The target is an aminopyrimidine aminohydrolase from Actinomycetes, or possibly one domain of it. The binding site is a patch of helices and adjoining loops, with both nonpolar and charged side chains.

The target sequence is: MSRFRDELWQVVEGVYAEILAHPFLTGLTDGTLPREVFRYFVVQETHFLPDYARALAACGVKAADPAAVQRFAGDAARTVEVEHSLHVELLAAFGMDEGDARGEGAAPTTVGYGSYLLRACHLGTFPEALGAIVPCYWIYARVGEELLKQSSPDPLYAWWIETYGNEPYQETVAGVLDLLDEVAATLPEADRAKLCEHALTTARYEWLFWDAAWRRESWPV

The starting design, a 66-residue minibinder, is: MSKRERRKRKLIKLIEEFFKSKDDEKKFKLAIMMLKEIRESGIDPELKKEVRKLARKFMRNYFKRR

Computed backbone of the complex, before any changes:
């Protein structure tokens, strides 16, 4: 009998294939990604993180199982921990601090993605929240794992790839997927369908986030 | 030697190499390695702050020239 994570992956795998084929991702591994495009991406991730952290906290509030509460509360806390944030160091690699990133502002896709996660995780049921949040972990884990096979000749891009391809992150994601399977086993079919619908939406926002960085998206007005 | 002491020695070595180098591309790589290293646990917070400041200042000038 297939695991629910395998069913969920089937829902998002077409979008994942588009992510891997995107010039942002191919440019990471072959080292041709313009550094200004990667800088833009890091700045937008910095704007995204507060919304992501609050979405994670909402998952903790909704979780029935104490272990799940602990997981999501811990992940939310780590997301806001400035001293150990990957993004603090990535900004420094561009000669920037958080004030510089904040002054640049959030782009339309960044605002939209963060707003979507907040809505789904705060206003939705736990299955809806779980569906919305799981691809945030899983797609980065799959991308990191795949890209690590080649890594990058650019030391900055190699660093990013290593962060998400390395065993500690992969182990974190494996734990979230175990929780996904446990929760799904108790859900009616309609709730599992809703969970997958959210997962697809999140996967699409993941693609949009990289595409917005590639175009250096800005407000037209 | 403890893991903390080993990491500190590695970071100090990277800093020494950074100051000795006259090649901006080598300094860029060293600055990235220094930033990776201070992300690890066990590094003194004041040292992290100074390394981050050093790297940020170098990188600002590096990108200005590019």
């Amino acid at each position: 009998m297939s695991r629910f994570r395998d069913e969920l992956w089937q829902v998002v795998e077409g979008v994942y294939a588009e992510i891997l084929a995107h010039p942002f991702l191919t440019g990471l591994t072959d080292g041709t990604l313009p550094r200004e495009v990667f800088r833009y991406f890091v700045v937008q991730e910095t704007h995204f993180l507060p919304d992501y952290a609050r979405a994670l906290a909402a998952c903790g509030v909704k979780a029935a199982d104490p272990a799940a509460v602990q997981r999501f509360a811990g992940d939310a806390a780590r997301t806001v921990e400035v001293e150990h944030s990957l993004h603090v160091e990535l900004l420094a690699a561009f000669g920037m601090d958080e004030g510089d990133a904040r002054g640049e502002g959030a782009a339309p896709t960044t605002v939209g993605y963060g707003s979507y996660l907040l809505r789904a995780c705060h206003l939705g049921t736990f299955p809806e929240a779980l569906g919305a949040i799981v691809p945030c972990y899983w797609i980065y884990a799959r991308v990191g794992e795949e890209l690590l096979k080649q890594s990058s000749p650019d030391p900055l891009y190699a660093w990013w790839i290593e962060t998400y391809g390395n065993e500690p992150y992969q182990e974190t994601v494996a734990g979230v997927l175990d929780l996904l399977d446990e929760v799904a086993a108790t859900l009616p079919e309609a709730d599992r369908a809703k969970l997958c619908e959210h997962a697809l939406t999140t996967a699409r926002y993941e693609w949009l986030f990289w595409d917005a960085a590639w175009r250096r998206e800005s407000w037209p007005v | 030697m403890s893991k903390r002491e080993r990491r500190k020695r590695k970071l100090i070595k990277l800093i020494e190499e950074f100051f000795k180098s006259k090649d901006d591309e080598k300094k860029f790589k060293l600055a990235i390695m220094m930033l990776k290293e201070i992300r690890e646990s066990g590094i003194d917070p004041e040292l992290k702050k100074e390394v981050r400041k050093l790297a940020r200042k170098f990188m600002r000038n590096y990108f200005k020239r590019r």

All structures and changes in binding described here are computed, and none has been checked by experiment. Each round mutates the binder and compares the result with the best design so far, initially the starting design.

## Round 1

The binder's Phe28 rests against target Arg35 and Pro155. Its Lys36 lies on target Trp159 and pairs with Glu162, while its Arg56 covers target Ala92 and the Gly95–Asp97 loop. Is p.Phe28His + p.Lys36Val + p.Arg56Thr expected to increase affinity?

No, a large decrease is expected. The variant cannot be placed reliably on the target, and no single mutation can be blamed.

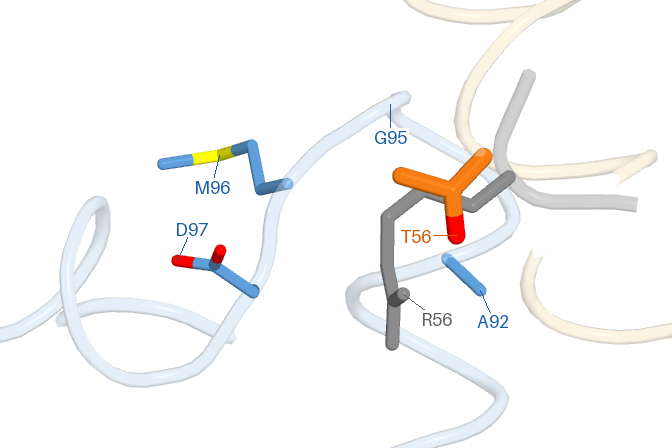
Close-up of p.Arg56Thr by target Ala92, Gly95, Met96 and Asp97, with the old side chain gray, the new one orange and target residues blue. In every panel, a dashed line is a polar contact in that particular model; the text follows the consensus of the predictions, so the two can differ.

## Round 2

Binder Phe28 and Lys36 change again, along with Lys48, which only grazes target Glu83 and His84. Does p.Phe28Tyr + p.Lys36Ile + p.Lys48His undermine the predicted binding?

Yes, it does. Tyr28 keeps target Arg35 but loses Pro155, and His48 finds no lasting partner. Ile36 still meets target Trp159 but cannot form a salt bridge with Glu162, which may be part of the cost.

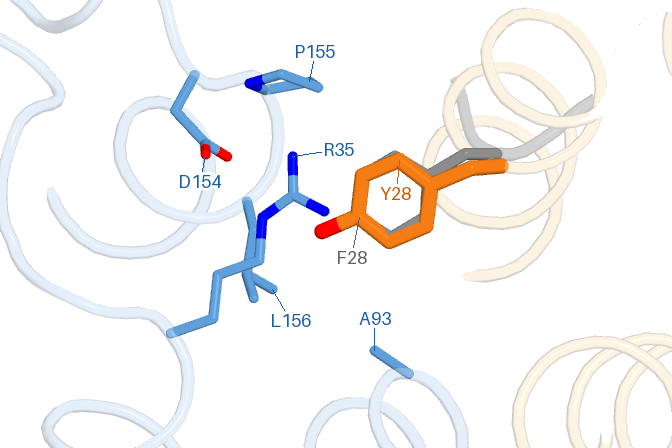
Close-up of p.Phe28Tyr by target Arg35, Pro155 and Leu156.

## Round 3

Binder Lys29 brushes target Pro155. Binder Arg60 hydrogen-bonds to the backbone of target Gly95 and forms a salt bridge with Asp100. Does p.Lys29Phe + p.Lys36Ala + p.Arg60Ser damage binding in the model?

It does, severely, and no dependable pose emerges. Removing two salt bridges at once, at binder positions 36 and 60, is a plausible cause.

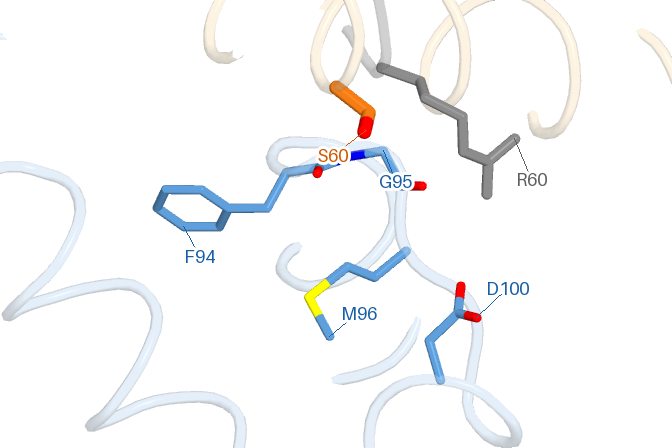
Close-up of p.Arg60Ser, overlaid on the earlier pose, by target Gly95 and Asp100.

## Round 4

Should we expect higher affinity from p.Phe28Val + p.Lys36Gly + p.Arg60Met, which replaces the ring beside target Pro155 and the partners of target Glu162 and Asp100?

No, a steep drop is expected, with the binder's placement uncertain. Methionine is long but lacks arginine's charge, and glycine tends to destabilize helices, so several things may contribute.

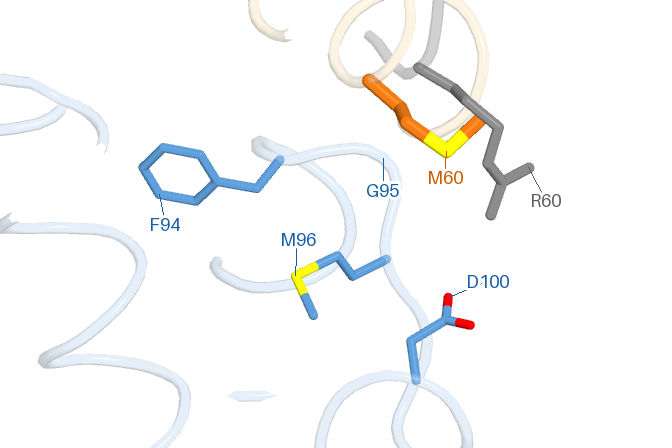
Close-up of p.Arg60Met, overlaid on the earlier pose, by target Gly95 and Asp100.

## Round 5

Does p.Phe28His alone undermine what the binder is predicted to do well around target Arg35 and Pro155?

Yes, it undermines it. His28 hydrogen-bonds to target Arg35 but gives up phenylalanine's close contacts, and binder Phe63 also loses touch with that arginine. A smaller, more polar ring seems to cover this surface less well.

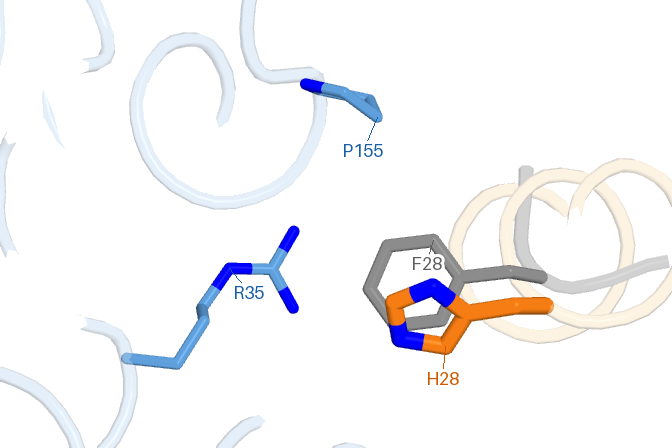
Close-up of p.Phe28His by target Arg35 and Pro155.

## Round 6

Binder Leu35 nestles among target Glu89, Ala92, Ala93 and Trp159, and binder Arg60 pairs with target Asp100. Is modelled binding harmed by p.Leu35Asn + p.Arg60Asp?

It is, badly, and the pose is unresolved. Either mutation could be responsible: one puts a polar amide in a largely nonpolar hollow, and the other sets a negative charge near another.

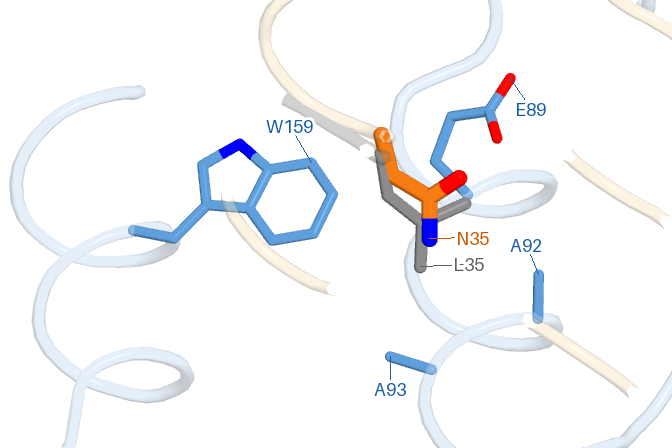
Close-up of p.Leu35Asn, overlaid on the earlier pose, by target Glu89, Ala92, Ala93 and Trp159.

## Round 7

Binder Arg39 leans on target Leu86, while binder Phe28 and Tyr62 both meet target Arg35, the tyrosine through a hydrogen bond. Is p.Phe28Glu + p.Arg39Val + p.Tyr62Phe expected to raise affinity?

No, a large fall is expected. With no trustworthy pose, we can only suspect the lost ring, the shortened side chain or the missing hydroxyl.

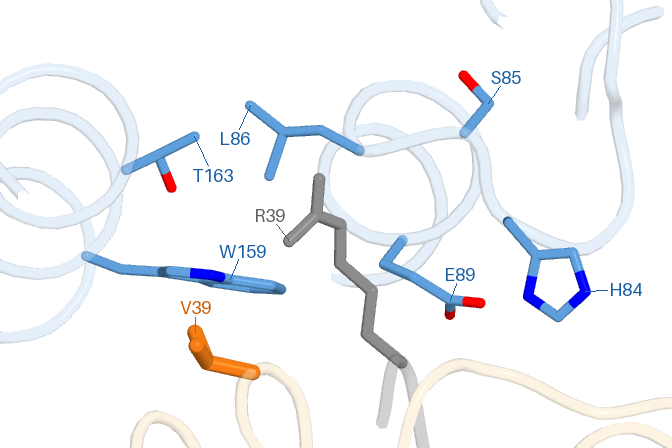
Close-up of p.Arg39Val, overlaid on the earlier pose, by target Leu86, Glu89 and Trp159.

## Round 8

Binder Arg39 touches target Leu86, and binder Arg56 and Arg60 hydrogen-bond to the backbone of target Met96 and Gly95, respectively. Does p.Arg39His + p.Arg56Trp + p.Arg60Leu undermine the predicted interface?

Yes, heavily, leaving no credible placement. Arginine offers several hydrogen-bond donors on a long, flexible arm, which may suit this loop better than tryptophan or leucine.

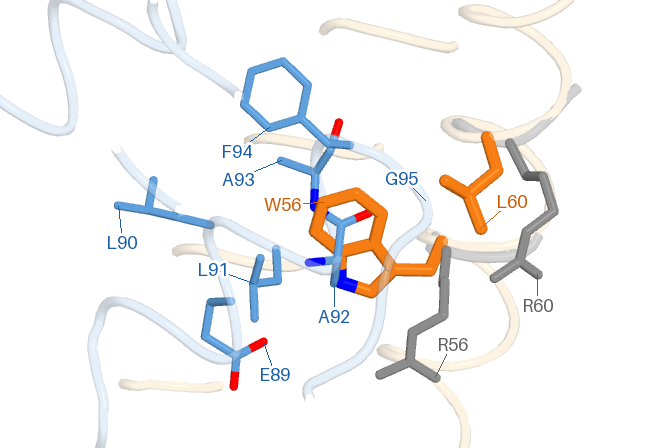
Close-up of p.Arg56Trp + p.Arg60Leu, overlaid on the earlier pose, by target Ala92, Ala93, Phe94 and Gly95.

## Round 9

Does p.Arg39Glu, reversing the charge of the side chain against target Leu86, damage computed binding?

It does, greatly, and the binder has no well-defined position. Target Glu89 lies close by, so repulsion between acidic groups is a likely reason.

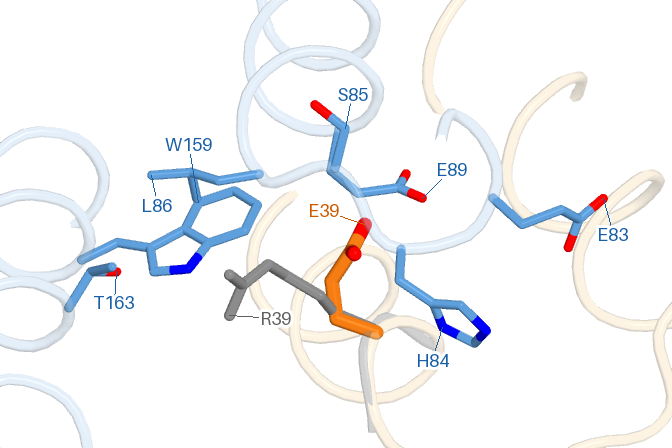
Close-up of p.Arg39Glu, overlaid on the earlier pose, by target Glu83, Leu86 and Glu89.

## Round 10

Binder Arg52 lies against target Val88 and forms a salt bridge with Glu89. Is p.Arg52Tyr expected to strengthen binding?

No, much weaker binding is expected. Tyr52 touches target Val88 and Ala92, but the salt bridge is gone. Contacts shift elsewhere too, with binder Arg56 losing its hydrogen bond to target Met96. The added contacts apparently cannot make up for these losses.

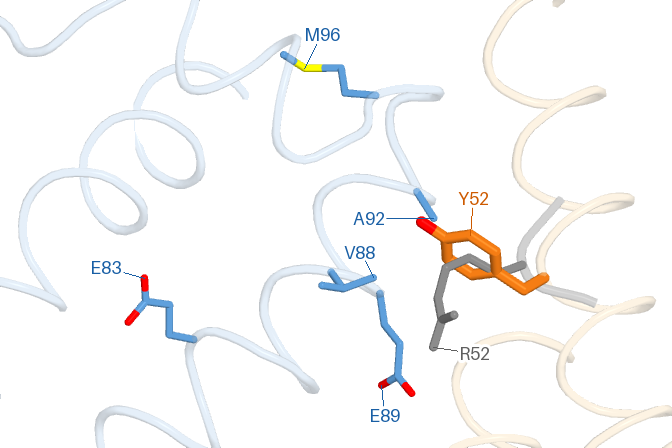
Close-up of p.Arg52Tyr by target Val88, Glu89 and Ala92.

## Round 11

Binder Phe28 and Tyr62 engage target Arg35, and binder Leu35 fills the hollow by target Ala93 and Trp159. Does p.Phe28Leu + p.Leu35Ala + p.Tyr62Phe undermine the predicted fit?

Yes, by a wide margin, and no pose is convincing. Alanine probably leaves the hollow underfilled, although the other mutations may share the blame.

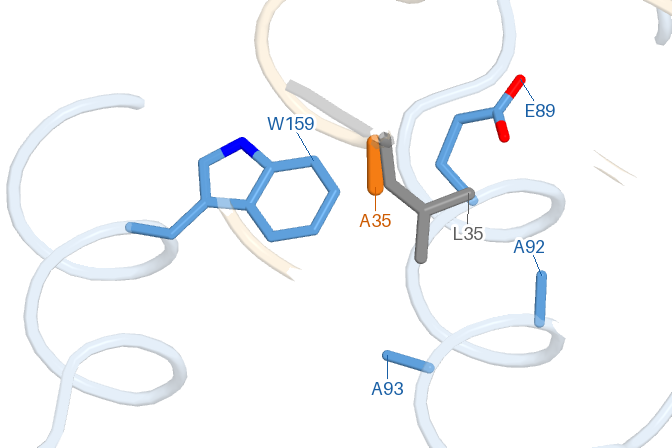
Close-up of p.Leu35Ala, overlaid on the earlier pose, by target Glu89, Ala92, Ala93 and Trp159.

## Round 12

Does p.Arg60Ala, trimming the side chain that reaches target Gly95 and Asp100, hurt modelled binding?

It does; binding suffers. Ala60 only skims target Gly95, and new contacts between binder Arg39 and target His84 do not compensate. This lone mutation suggests that the hydrogen bond and salt bridge of Arg60 are worth keeping.

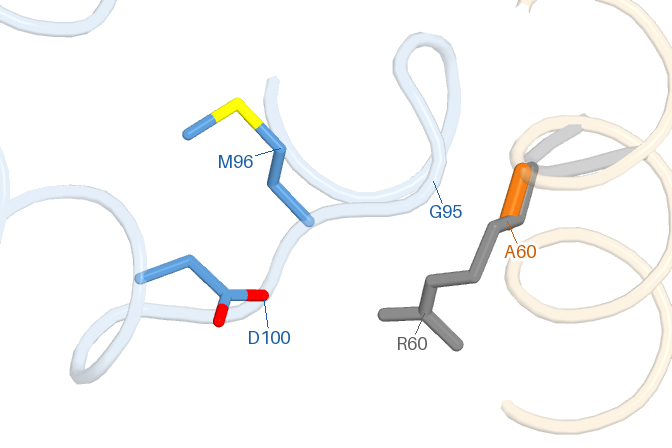
Close-up of p.Arg60Ala by target Gly95, Met96 and Asp100.

## Round 13

Binder Lys48 sits lightly by target Glu83 and His84, while binder Arg56 and Arg60 hold the target loop around Gly95. Is p.Lys48Arg + p.Arg56Ile + p.Arg60Glu expected to increase affinity?

No, a large decrease is expected, without a reliable pose. Both arginines on the loop are gone, and Glu60 would probably repel target Asp100.

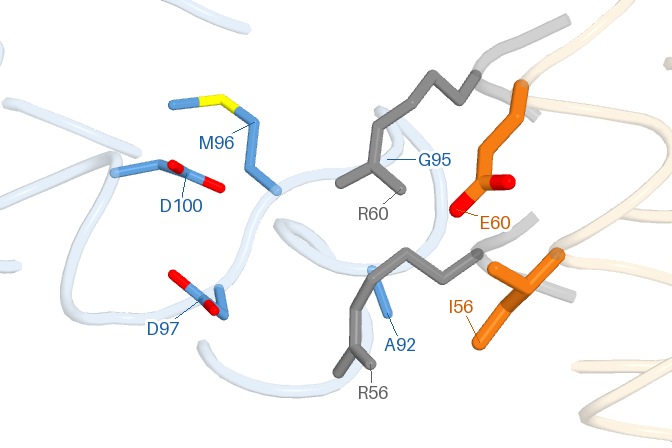
Close-up of p.Arg56Ile + p.Arg60Glu by target Gly95, Met96, Asp97 and Asp100.

## Round 14

Binder Ile32 contacts target Pro155, Leu156 and Trp159, and binder Arg39 contacts target Leu86. Does p.Ile32Val + p.Arg39Phe undermine what the best design so far is predicted to do well?

No, it builds on it, and both mutations are carried forward. Val32 retains target Pro155 and Leu156, while Phe39 spans target Ser85, Leu86 and Trp159. Binder Glu25 also gains a salt bridge with target Arg35. The broad nonpolar ring plausibly suits the leucine and tryptophan, but neither mutation is tested alone.

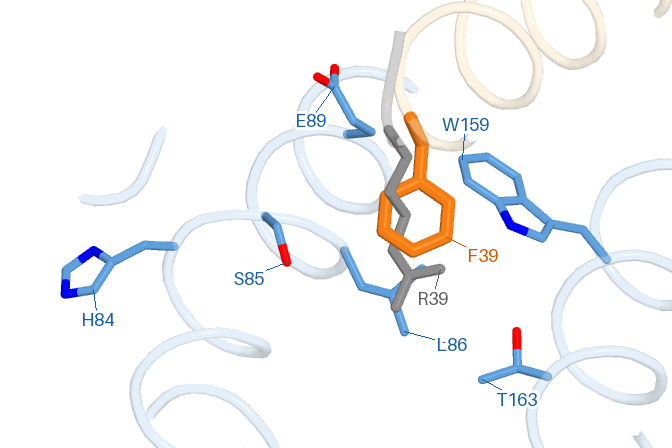
Close-up of p.Arg39Phe by target Ser85, Leu86 and Trp159.

## Round 15

In this new best design, binder Met59 touches target Ala93 and Phe94. Does p.Met59Ala damage computed binding?

It doesn't; binding improves, and the mutation is kept. Ala59 still meets target Phe94, while binder Lys29 now lies near the like-charged target Arg35. These contacts do not explain the gain, though a small, helix-favoring residue may let the surfaces settle together more easily.

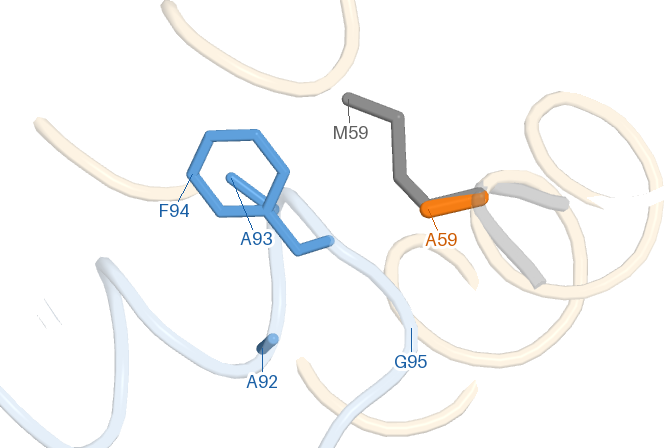
Close-up of p.Met59Ala by target Ala93 and Phe94.

## Round 16

Binder Glu37 has no consistent contact with the target. Is p.Glu37Ile expected to increase affinity?

No, essentially no change is expected, and the mutation is not kept. Ile37 also stays clear of the target, which probably explains the lack of effect.

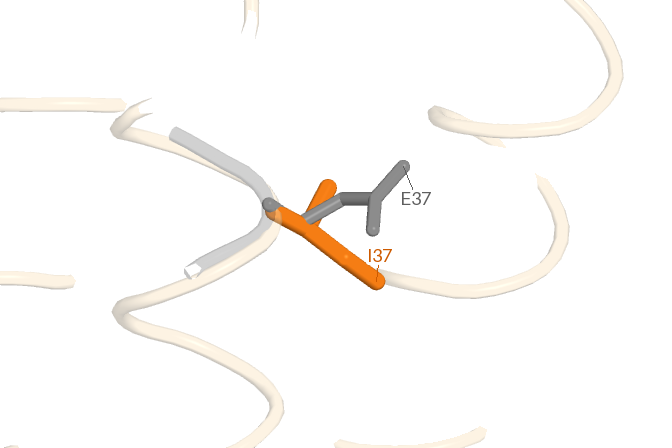
Close-up of p.Glu37Ile, with no target residue near enough to draw.

## Round 17

Binder Lys29 touches target Pro155 near the positive Arg35, and binder Arg52 lies along target Val88 and pairs with Glu89. Does p.Lys29Asn + p.Arg52Met undermine the predicted binding?

Yes, it does. Asn29 keeps target Pro155 without the charge conflict, and Met52 touches target Val88, Glu89 and Ala92. The salt bridge disappears, however, as it does with tyrosine, making that loss the likelier cause.

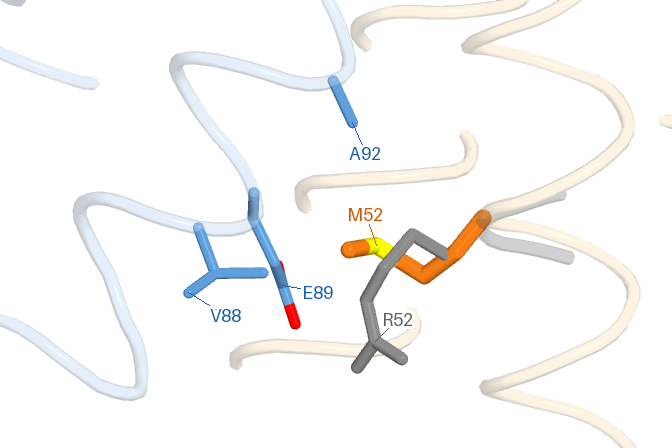
Close-up of p.Arg52Met by target Val88, Glu89 and Ala92.

## Round 18

Binder Phe19 and Asp44 make no lasting target contacts, and binder Phe28 now touches only target Arg35. Is modelled binding harmed by p.Phe19Glu + p.Phe28Trp + p.Asp44Ser?

It isn't; binding improves, and all three are kept. Glu19 and Ser44 remain off the interface. Trp28 lies against target Arg35 and Leu156 and hydrogen-bonds to the backbone of Ala93. Tryptophan combines a large ring with a donor, so it may well drive the gain, though its effect is not isolated.

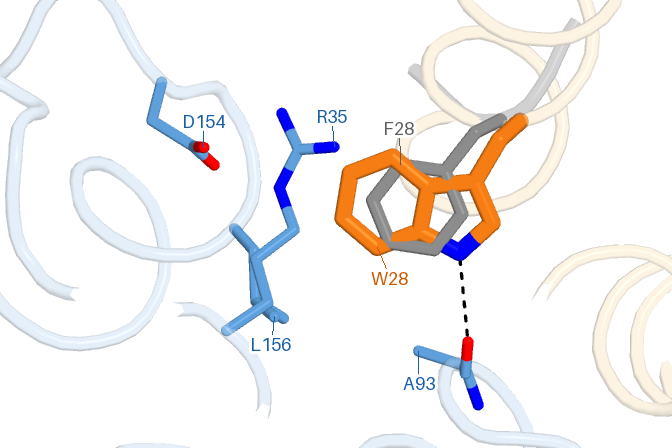
Close-up of p.Phe28Trp by target Arg35, Ala93 and Leu156.

## The resulting design

The best design overall carries p.Phe19Glu + p.Phe28Trp + p.Ile32Val + p.Arg39Phe + p.Asp44Ser + p.Met59Ala. Its interface is modelled with confidence, and its predicted binding is far better than the starting design's.

Its sequence is: MSKRERRKRKLIKLIEEFEKSKDDEKKWKLAVMMLKEIFESGISPELKKEVRKLARKFARNYFKRR

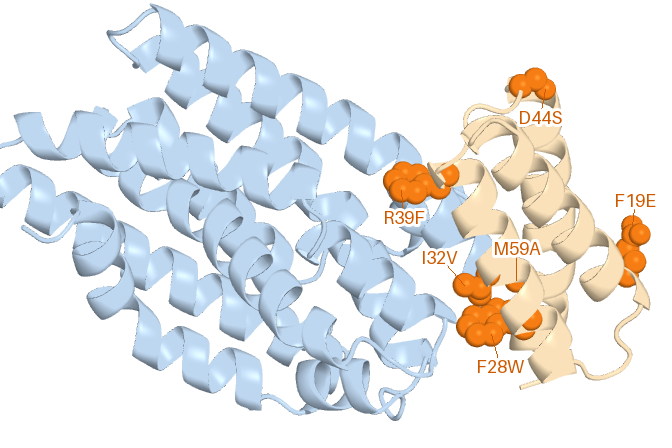
The whole final complex, with the target pale blue, the binder pale orange and side chains that differ from the start as orange spheres.

## What this target wants

The predictions favor a mostly nonpolar face on the binder's second helix. Position 28 suits a large aromatic ring beside target Arg35, with tryptophan in the best design. Val32 covers target Pro155 and Leu156, Leu35 fills the hollow by target Ala93 and Trp159, and Phe39 bridges target Leu86 and Trp159. On the third helix, little alanine is preferred to methionine at position 59.

Around this core, they favor positive side chains facing the target's acids: binder Arg52 with Glu89, Arg60 with Asp100 and Lys36 with Glu162. Binder Arg56 along the target loop and Tyr62 beside target Arg35 also seem worth retaining. The evidence is firmest for positions 52 and 60, since 35, 36, 56 and 62 change only in combinations.

The predictions argue against histidine at binder position 28, acidic residues at 39 or 60, and small or polar residues at 35. They also disfavor trading the salt bridges at this site's edge for nonpolar contact.